# Minibinder substitutions against a flavin reductase-like protein

The site on this Actinomycetes flavin reductase-like domain-containing protein is rich in arginines and glycine-bearing loops, with few large hydrophobic side chains. A binder has to accommodate positive charge and exposed backbone while competing with water for both.

Target sequence: MIDRKTFTELMSGVCAPVTVVTATAADGRPHGSTVSSFASLSLDPPLVSFALDRASGLLAHLQPGDRVGVNILGAHQREVASAFARRRGPGSKFDGVTWTVRAGLPYLPESAGWTAGRVERHVDGGDHVLLLVCLEEAESTSAAPLIYARRIFGTHAPLAVAS

Starting minibinder, 71 residues: MSEEELLREVRRRIAGMDEEGIYRYLPRLKRDLEDEADDSGDPEEEDRIMDAADAAADYLMKRVFELRRRR

Co-folded model of the target and the binder:
């Protein structure tokens, strides 16, 4: 097996979409974490996947059958991505961030996209859990997406005319 | 609760657990400590609670690694 340094070097070069995955606790408290492993999985049924660290408190709120929101961040939302990546209590991550409730879940307006659904299943992924989510609603916008690669935030742009 | 007291309680709580048991316990522990940090209302207390939570998570992940080496 490859070592951690080799793994990290490889994966830093892979472009990742930047999302904020959100949940509402049973007591109504909002939760969210920045997630860069969001991927399409299936068209029928409509499934996406993302992974959470086993040490993520958010995972306790995202058991099979629980509702989950995914805010696909826009290029202008780098500071939002940073806020939800911090090691802070769930409420304090929302301080200074514009958010509202949509479909009973924390929603970050002006994003590149929104989807919400229910956790279908947990799949063991070593030090992470892969969550499969069946989508119940979705919305795309015209905002350019926030992308993370080579330890730099950026966005998608058309390829320039060669030379 | 101090970090030292938390780690003593965590050690006691996971006594006899296998890897799967620790993986079930860890996110619940983190949730409870994160909620406590929010409820403190004090940035210094929040930082102390989150530092202790990180130390406990690190300890638990090291314990999982040790259990895997024995298999």
């Amino acid at each position: 097996m490859i070592d951690r340094k080799t793994f990290t070097e490889l994966m830093s070069g892979v472009c990742a979409p930047v999302t904020v995955v959100t949940a509402t606790a049973a007591d109504g408290r909002p939760h969210g974490s920045t997630v860069s492993s969001f991927a399409s999985l299936s068209l029928d049924p409509p499934l996406v996947s993302f992974a959470l660290d086993r040490a993520s408190g958010l995972l306790a709120h995202l058991q099979p059958g629980d509702r989950v929101g995914v805010n696909i961040l826009g290029a202008h939302q780098r500071e939002v991505a940073s806020a939800f990546a911090r090691r802070r209590g769930p409420g304090s991550k929302f301080d200074g961030v514009t958010w509202t409730v949509r479909a009973g879940l924390p929603y970050l307006p002006e994003s590149a996209g929104w989807t919400a659904g229910r956790v279908e299943r947990h799949v063991d992924g070593g030090d992470h859990v892969l969550l499969l989510v069946c989508l119940e609603e979705a919305e795309s916008t015209s905002a350019a997406p926030l992308i993370y690669a080579r330890r730099i935030f950026g966005t998608h742009a058309p390829l320039a005319v060669a030379s | 609760m101090s970090e030292e007291e938390l780690l003593r309680e965590v050690r006691r709580r996971i006594a006899g657990m296998d890897e799967e048991g620790i993986y079930r316990y860890l996110p619940r522990l983190k949730r409870d400590l994160e909620d406590e940090a929010d409820d403190s209302g004090d940035p210094e207390e929040e930082d102390r609670i989150m530092d202790a939570a990180d130390a406990a998570a690190d300890y638990l992940m090291k314990r999982v690694f040790e259990l895997r080496r024995r298999r």

All structures and binding effects described here are computed predictions, and none has been measured. Each design is made from, and compared with, the incumbent, meaning the best design so far.

1. L26Q and K30W alter the binder's second helix, where Leu26 rests against target Arg54 and Ala55, and Lys30 touches Ala55 and hydrogen-bonds to its backbone. As a result of the pair, predicted affinity decreases sharply. No reliable bound structure emerges. Lost nonpolar contact or tryptophan's bulk could be responsible, but the two cannot be separated.

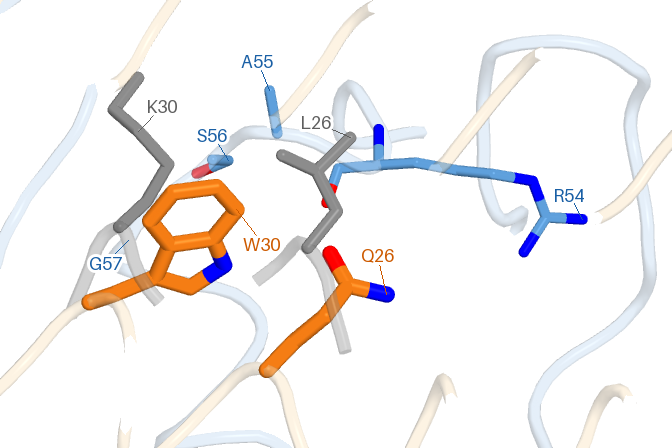
L26Q and K30W beside target Arg54 to Gly57, with old side chains gray, new ones orange and target residues blue. Each close-up shows one of several predicted models, with close polar atoms joined by dashes; a bond that most other predictions lack is treated as absent in the text.

2. K30L and E34L put leucines on the second helix, replacing the lysine at target Ala55 and a glutamate that grazes target Gly57, Gly89 and Pro90. Introduced together, they are a large setback for predicted binding. The binder's placement becomes uncertain. Removing two charges may leave nearby polar groups without partners, though neither substitution can be blamed alone.

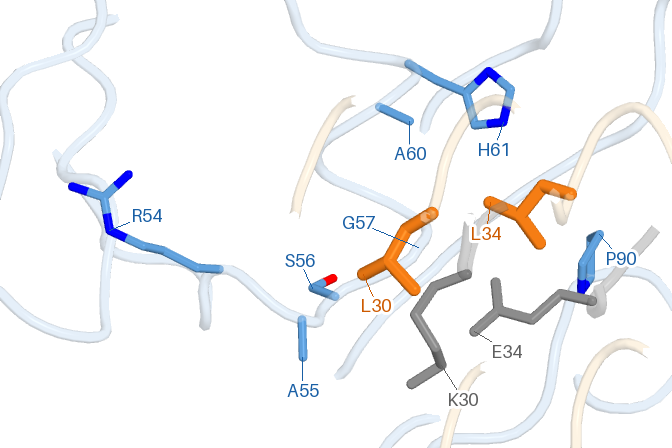
K30L and E34L near target Ala55, Gly57 and Pro90.

3. E34S shortens the same glutamate, while E46Y replaces a third-helix residue that hydrogen-bonds to target Ser92 and the Gly89 backbone. With both, the binder is predicted to bind far less readily. Its new contacts are unresolved, but tyrosine may fit poorly where a carboxylate meets the loop.

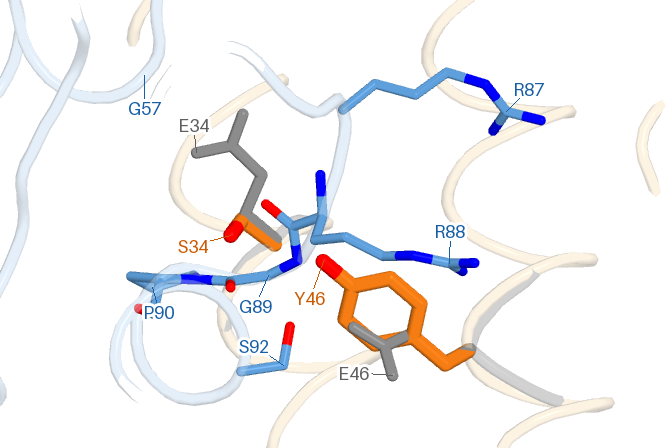
E34S and E46Y overlaid on the incumbent's pose, near target Gly57, Gly89 and Ser92.

4. P27A replaces a second-helix proline that lies against target Leu59. For this substitution, binding is expected to fall steeply. No dependable complex results. Although alanine generally suits helices, the proline ring may supply a contact or local backbone shape that this interface needs.

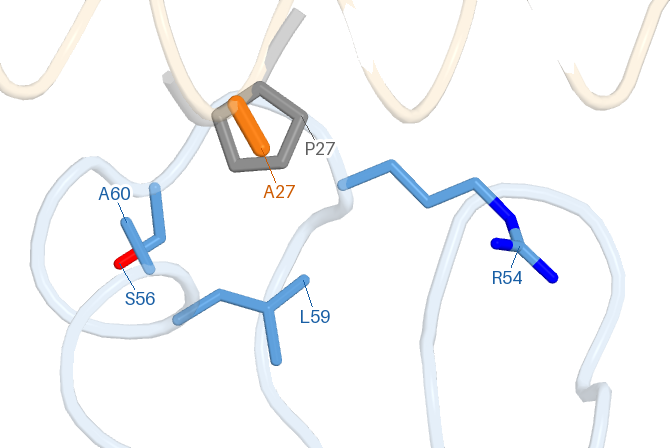
P27A overlaid on the incumbent's pose, near target Arg54, Leu59 and Ala60.

5. L26K puts a charged side chain in place of the leucine touching target Arg54 and Ala55. The change badly hurts predicted binding. The bound arrangement is unclear, but a positive charge beside Arg54 may be more than the starting interface can tolerate.

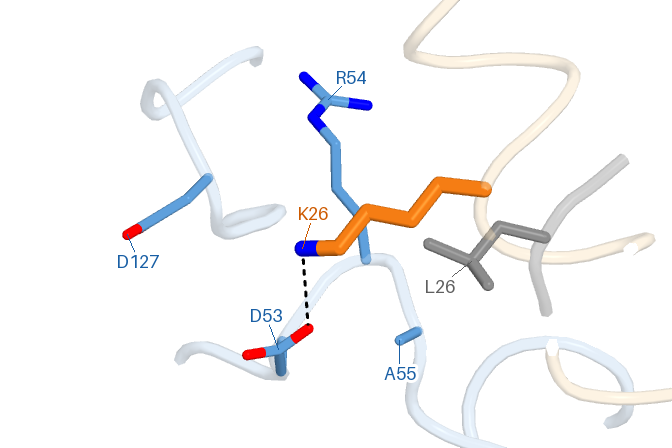
L26K beside target Asp53, Arg54, Ala55 and Asp127.

6. D38R accompanies E46Y, which again replaces the partner of target Gly89 and Ser92. Binder Asp38, on the second helix, forms a salt bridge with target Arg29, lies along Gly89 to Gly91, and hydrogen-bonds to the Gly91 and Ser92 backbone. Swapped into the incumbent, the pair severely impairs modelled binding. No pose is trustworthy, plausibly because the loop loses both acidic partners and a positive charge now faces Arg29.

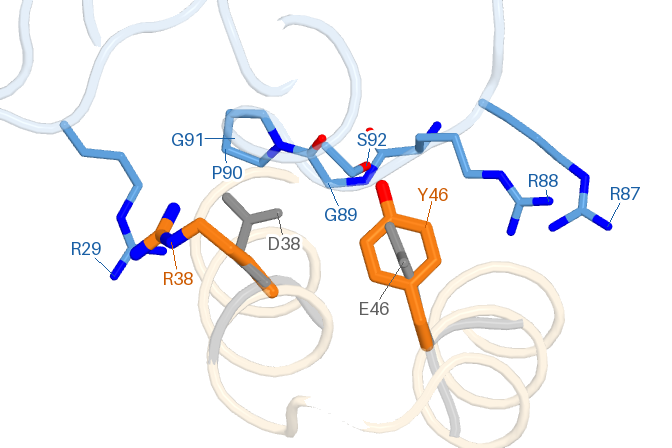
D38R and E46Y overlaid on the incumbent's pose, near target Arg29 and Arg87 to Ser92.

7. P27I replaces the proline against target Leu59, and E34Q neutralizes the glutamate near target Gly57. As a result, computed affinity decreases. The new contacts cannot be assigned. Isoleucine may fail to reproduce proline's shape, although the lost charge could also contribute.

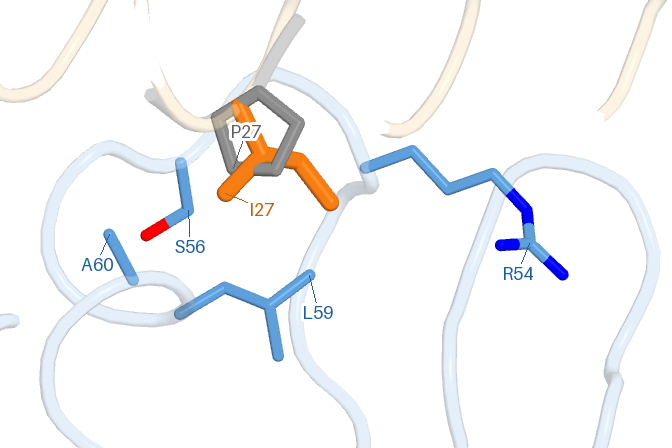
P27I overlaid on the incumbent's pose, near target Arg54, Leu59 and Ala60.

8. D38A removes the carboxylate linking target Arg29 with the Gly91 and Ser92 backbone. Introduced alone, it is a major setback for predicted binding. The binder has no well-defined placement. Because alanine adds neither bulk nor charge, the loss of aspartate's own interactions is the likely cause.

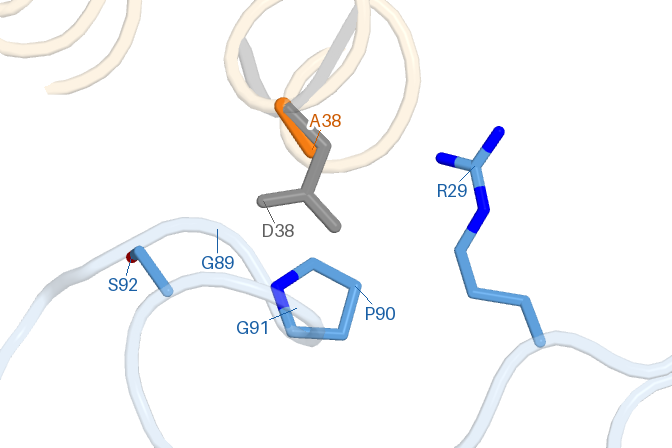
D38A overlaid on the incumbent's pose, near target Arg29 and Gly89 to Ser92.

9. R68E reverses a charge late in the third helix, where binder Arg68 only brushes target Gly126. The binder is now expected to bind less readily. Its pose is uncertain, and so slight a contact does not explain the loss.

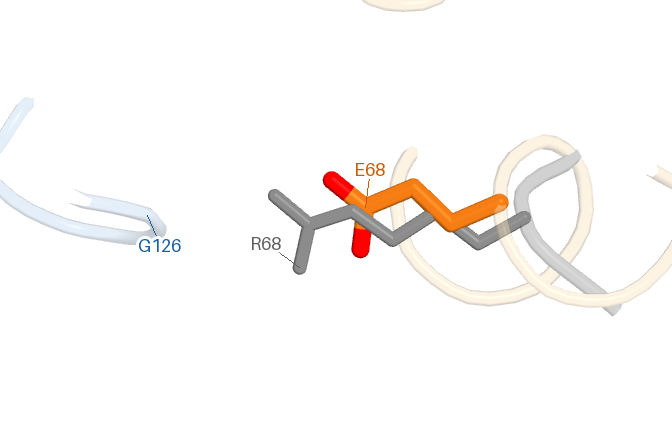
R68E overlaid on the incumbent's pose, near target Gly126.

10. E46V removes the side chain that hydrogen-bonds to target Gly89 and Ser92, and R68P replaces the arginine near target Gly126. For this pair, binding is expected to fall sharply. No reliable complex is available, but lost hydrogen bonds and a helix disturbed by proline are both plausible causes. The starting design remains the incumbent.

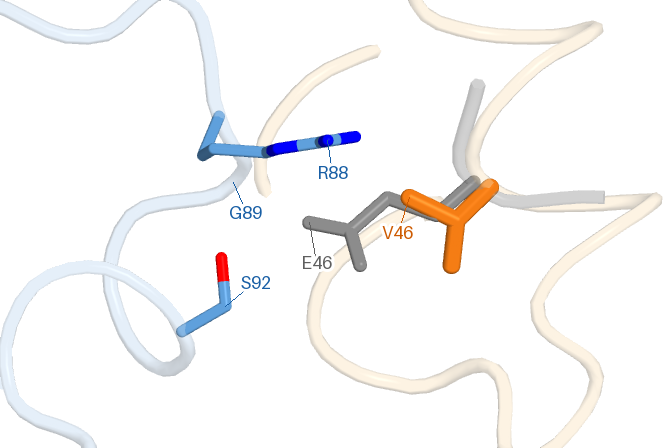
E46V overlaid on the incumbent's pose, near target Arg88, Gly89 and Ser92.

11. K30M replaces the lysine that touches target Ala55 and hydrogen-bonds to its backbone. The change greatly helps predicted binding and is carried forward. Binder Met30 keeps the packing without the hydrogen bond, while binder Glu34 gains a hydrogen bond to the target Gly57 backbone. Methionine probably offers similar reach without the cost of partly burying a charge. Leucine and tryptophan here came with other substitutions, so their own effects are unknown.

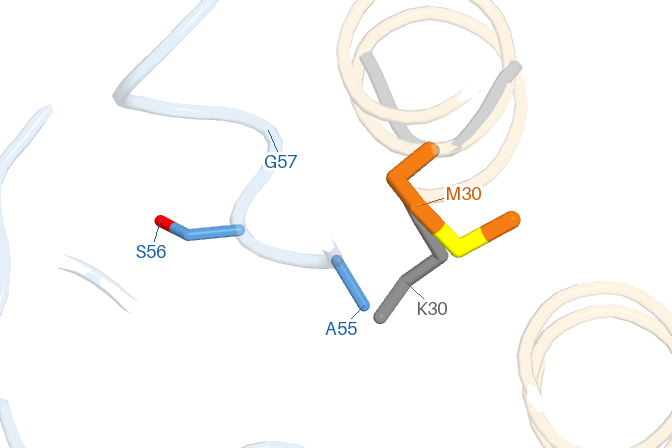
K30M beside target Ala55, Ser56 and Gly57.

12. R31A trims a second-helix arginine lying against target Gly57, Ala60 and His61, and M61R replaces a third-helix methionine touching target Asp127. Swapped into the incumbent, the pair boosts predicted binding, and both are kept alongside K30M. Binder Ala31 retains the Gly57 contact, Arg61 forms a salt bridge with target Asp53, and Pro27 gains contact with target Arg54. The new charge pair may help, as may removing an arginine facing a positive site, but neither effect is isolated.

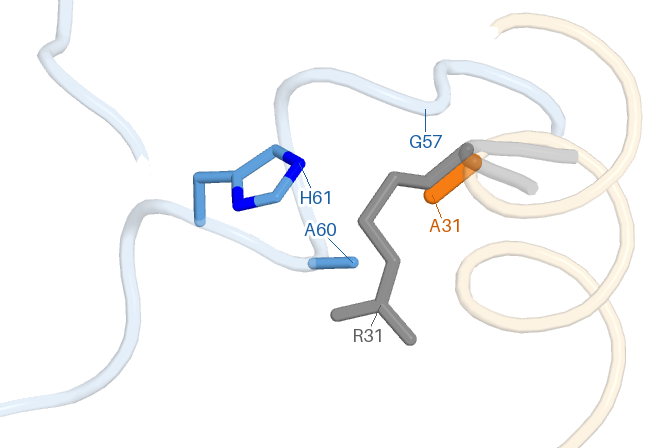
R31A beside target Gly57, Ala60 and His61.

13. E34L replaces the glutamate now bonded to the target Gly57 backbone, and D54Y replaces a third-helix aspartate paired with target Arg87. As a result, predicted affinity decreases, and neither is kept. Binder Leu34 only skims the target, while Tyr54 rests against Arg87 without a salt bridge. Binder Asp38 also loses its hydrogen bond to target Ser92, and Glu46 loses the salt bridge it makes with target Arg88 in the incumbent. Packing seems a poor exchange for these polar interactions.

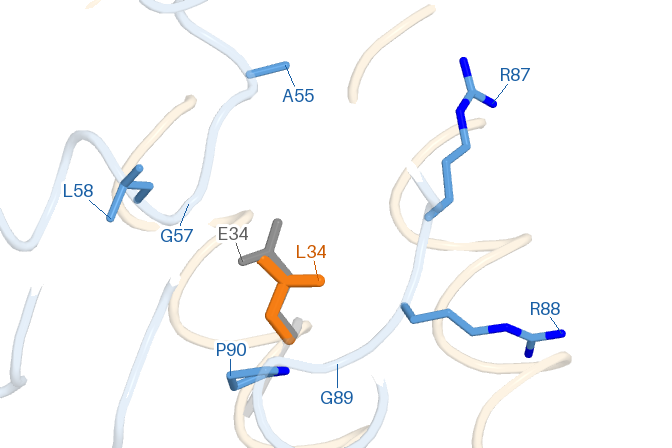
E34L near target Gly57 and Arg87 to Pro90.

14. E34R reverses the charge of the glutamate bonded to target Gly57. Introduced alone, it is a setback for modelled binding, so the incumbent stands. Binder Arg34 lacks that hydrogen bond and scarcely reaches target Arg87 and Gly91, while binder Asp38 loses contact with target Arg29, Gly89 and Pro90. New salt bridges from binder Asp51 and Asp54 to target Arg88 apparently fail to compensate, suggesting that glutamate helps seat the second helix.

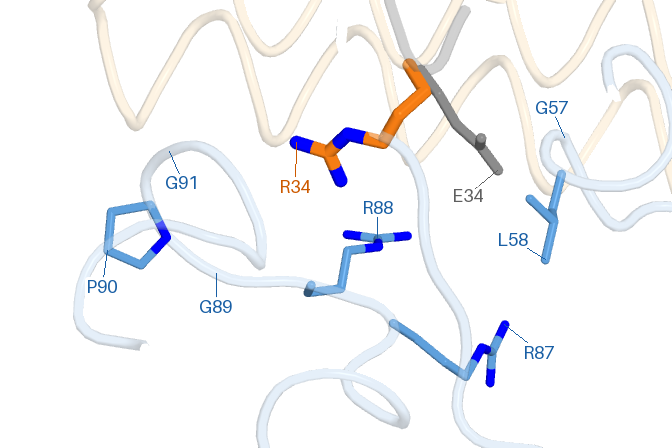
E34R near target Gly57, Arg87 and Gly91.

15. L26K replaces the leucine against target Arg54 and Ala55, and E46P removes the glutamate engaging target Arg88, Gly89 and Ser92. The binder is predicted to bind about as before, and the pair is not adopted. Binder Lys26 keeps leucine's partners, Pro46 lies against target Gly89 and Pro90, and Asp38 loses its salt bridge to target Arg29. The contrast with design 5 suggests that context matters: either the retained substitutions or Pro46 may make lysine tolerable.

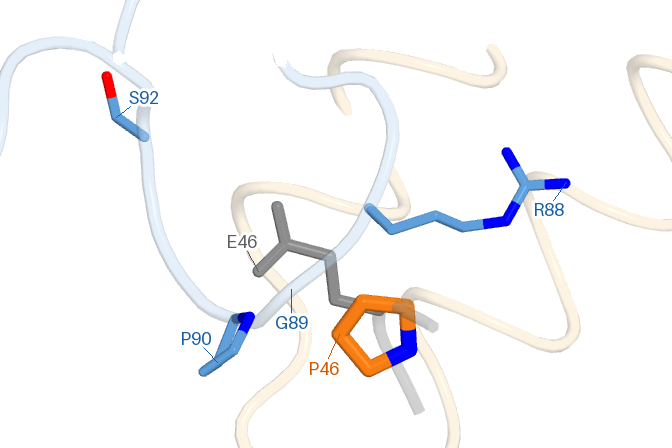
E46P beside target Arg88, Gly89, Pro90 and Ser92.

16. D35R reverses the charge of a second-helix aspartate that meets target Arg29 through a salt bridge, packing and a backbone hydrogen bond. For this substitution, binding is expected to hold, and the incumbent stays. Binder Arg35 makes only glancing contact with target Asp27, Arg29 and Pro90, and binder Asp47 loses its salt bridge to target Arg88. Asp35 may be dispensable because binder Asp38 and Asp39 also pair with Arg29.

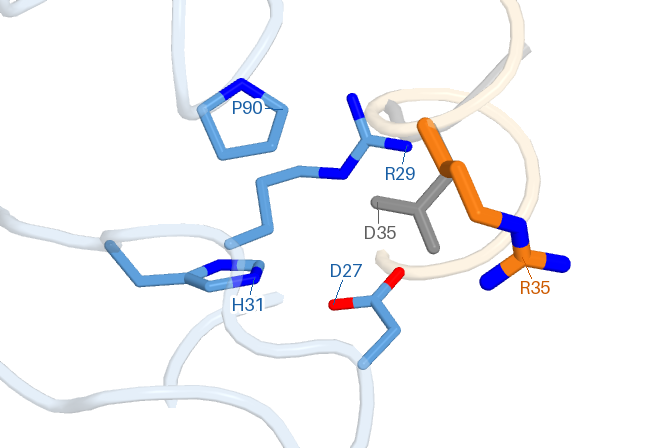
D35R near target Asp27, Arg29, His31 and Pro90.

Design 12, carrying K30M, R31A and M61R, is the best overall. Its interface is modelled with confidence, and its predicted binding is far better than that of the starting design.

Its sequence: MSEEELLREVRRRIAGMDEEGIYRYLPRLMADLEDEADDSGDPEEEDRIMDAADAAADYLRKRVFELRRRR

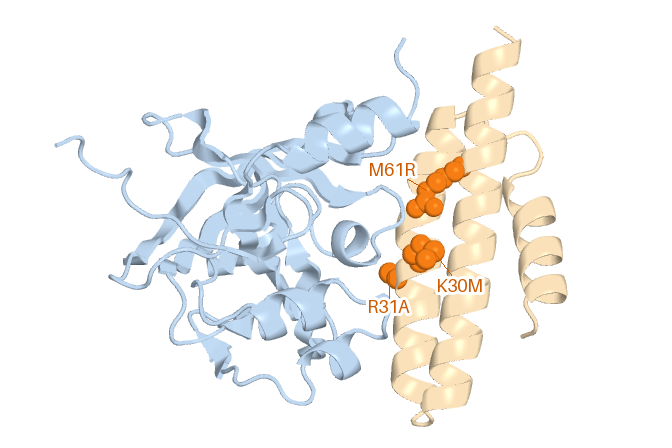
The whole final complex, with the target pale blue, the binder pale orange and the K30M, R31A and M61R side chains as orange spheres.

Along the target stretch from Arg54 to Leu59, the predictions favor uncharged packing by binder Tyr23, Leu26, Pro27 and Met30. Methionine at position 30 gives the clearest single gain, and proline at 27 is best retained. A small residue at binder position 31 and an arginine at 61, reaching target Asp53, are favored as a pair.

Around target Arg29, Arg87 and Arg88, the predictions favor acidic side chains. The best-supported acids also bond to target backbone: binder Asp38 at Gly91 and Ser92, and Glu34 at Gly57. Binder Asp35, Asp39, Glu46, Asp47 and Asp54 add salt bridges, with Met50 packing alongside, although positions 35 and 46 tolerate some change in the best design. The predictions argue against removing the carboxylates at binder positions 34 and 38, reversing the charge at 68, or assuming that lysine at 26 is tolerated in every background.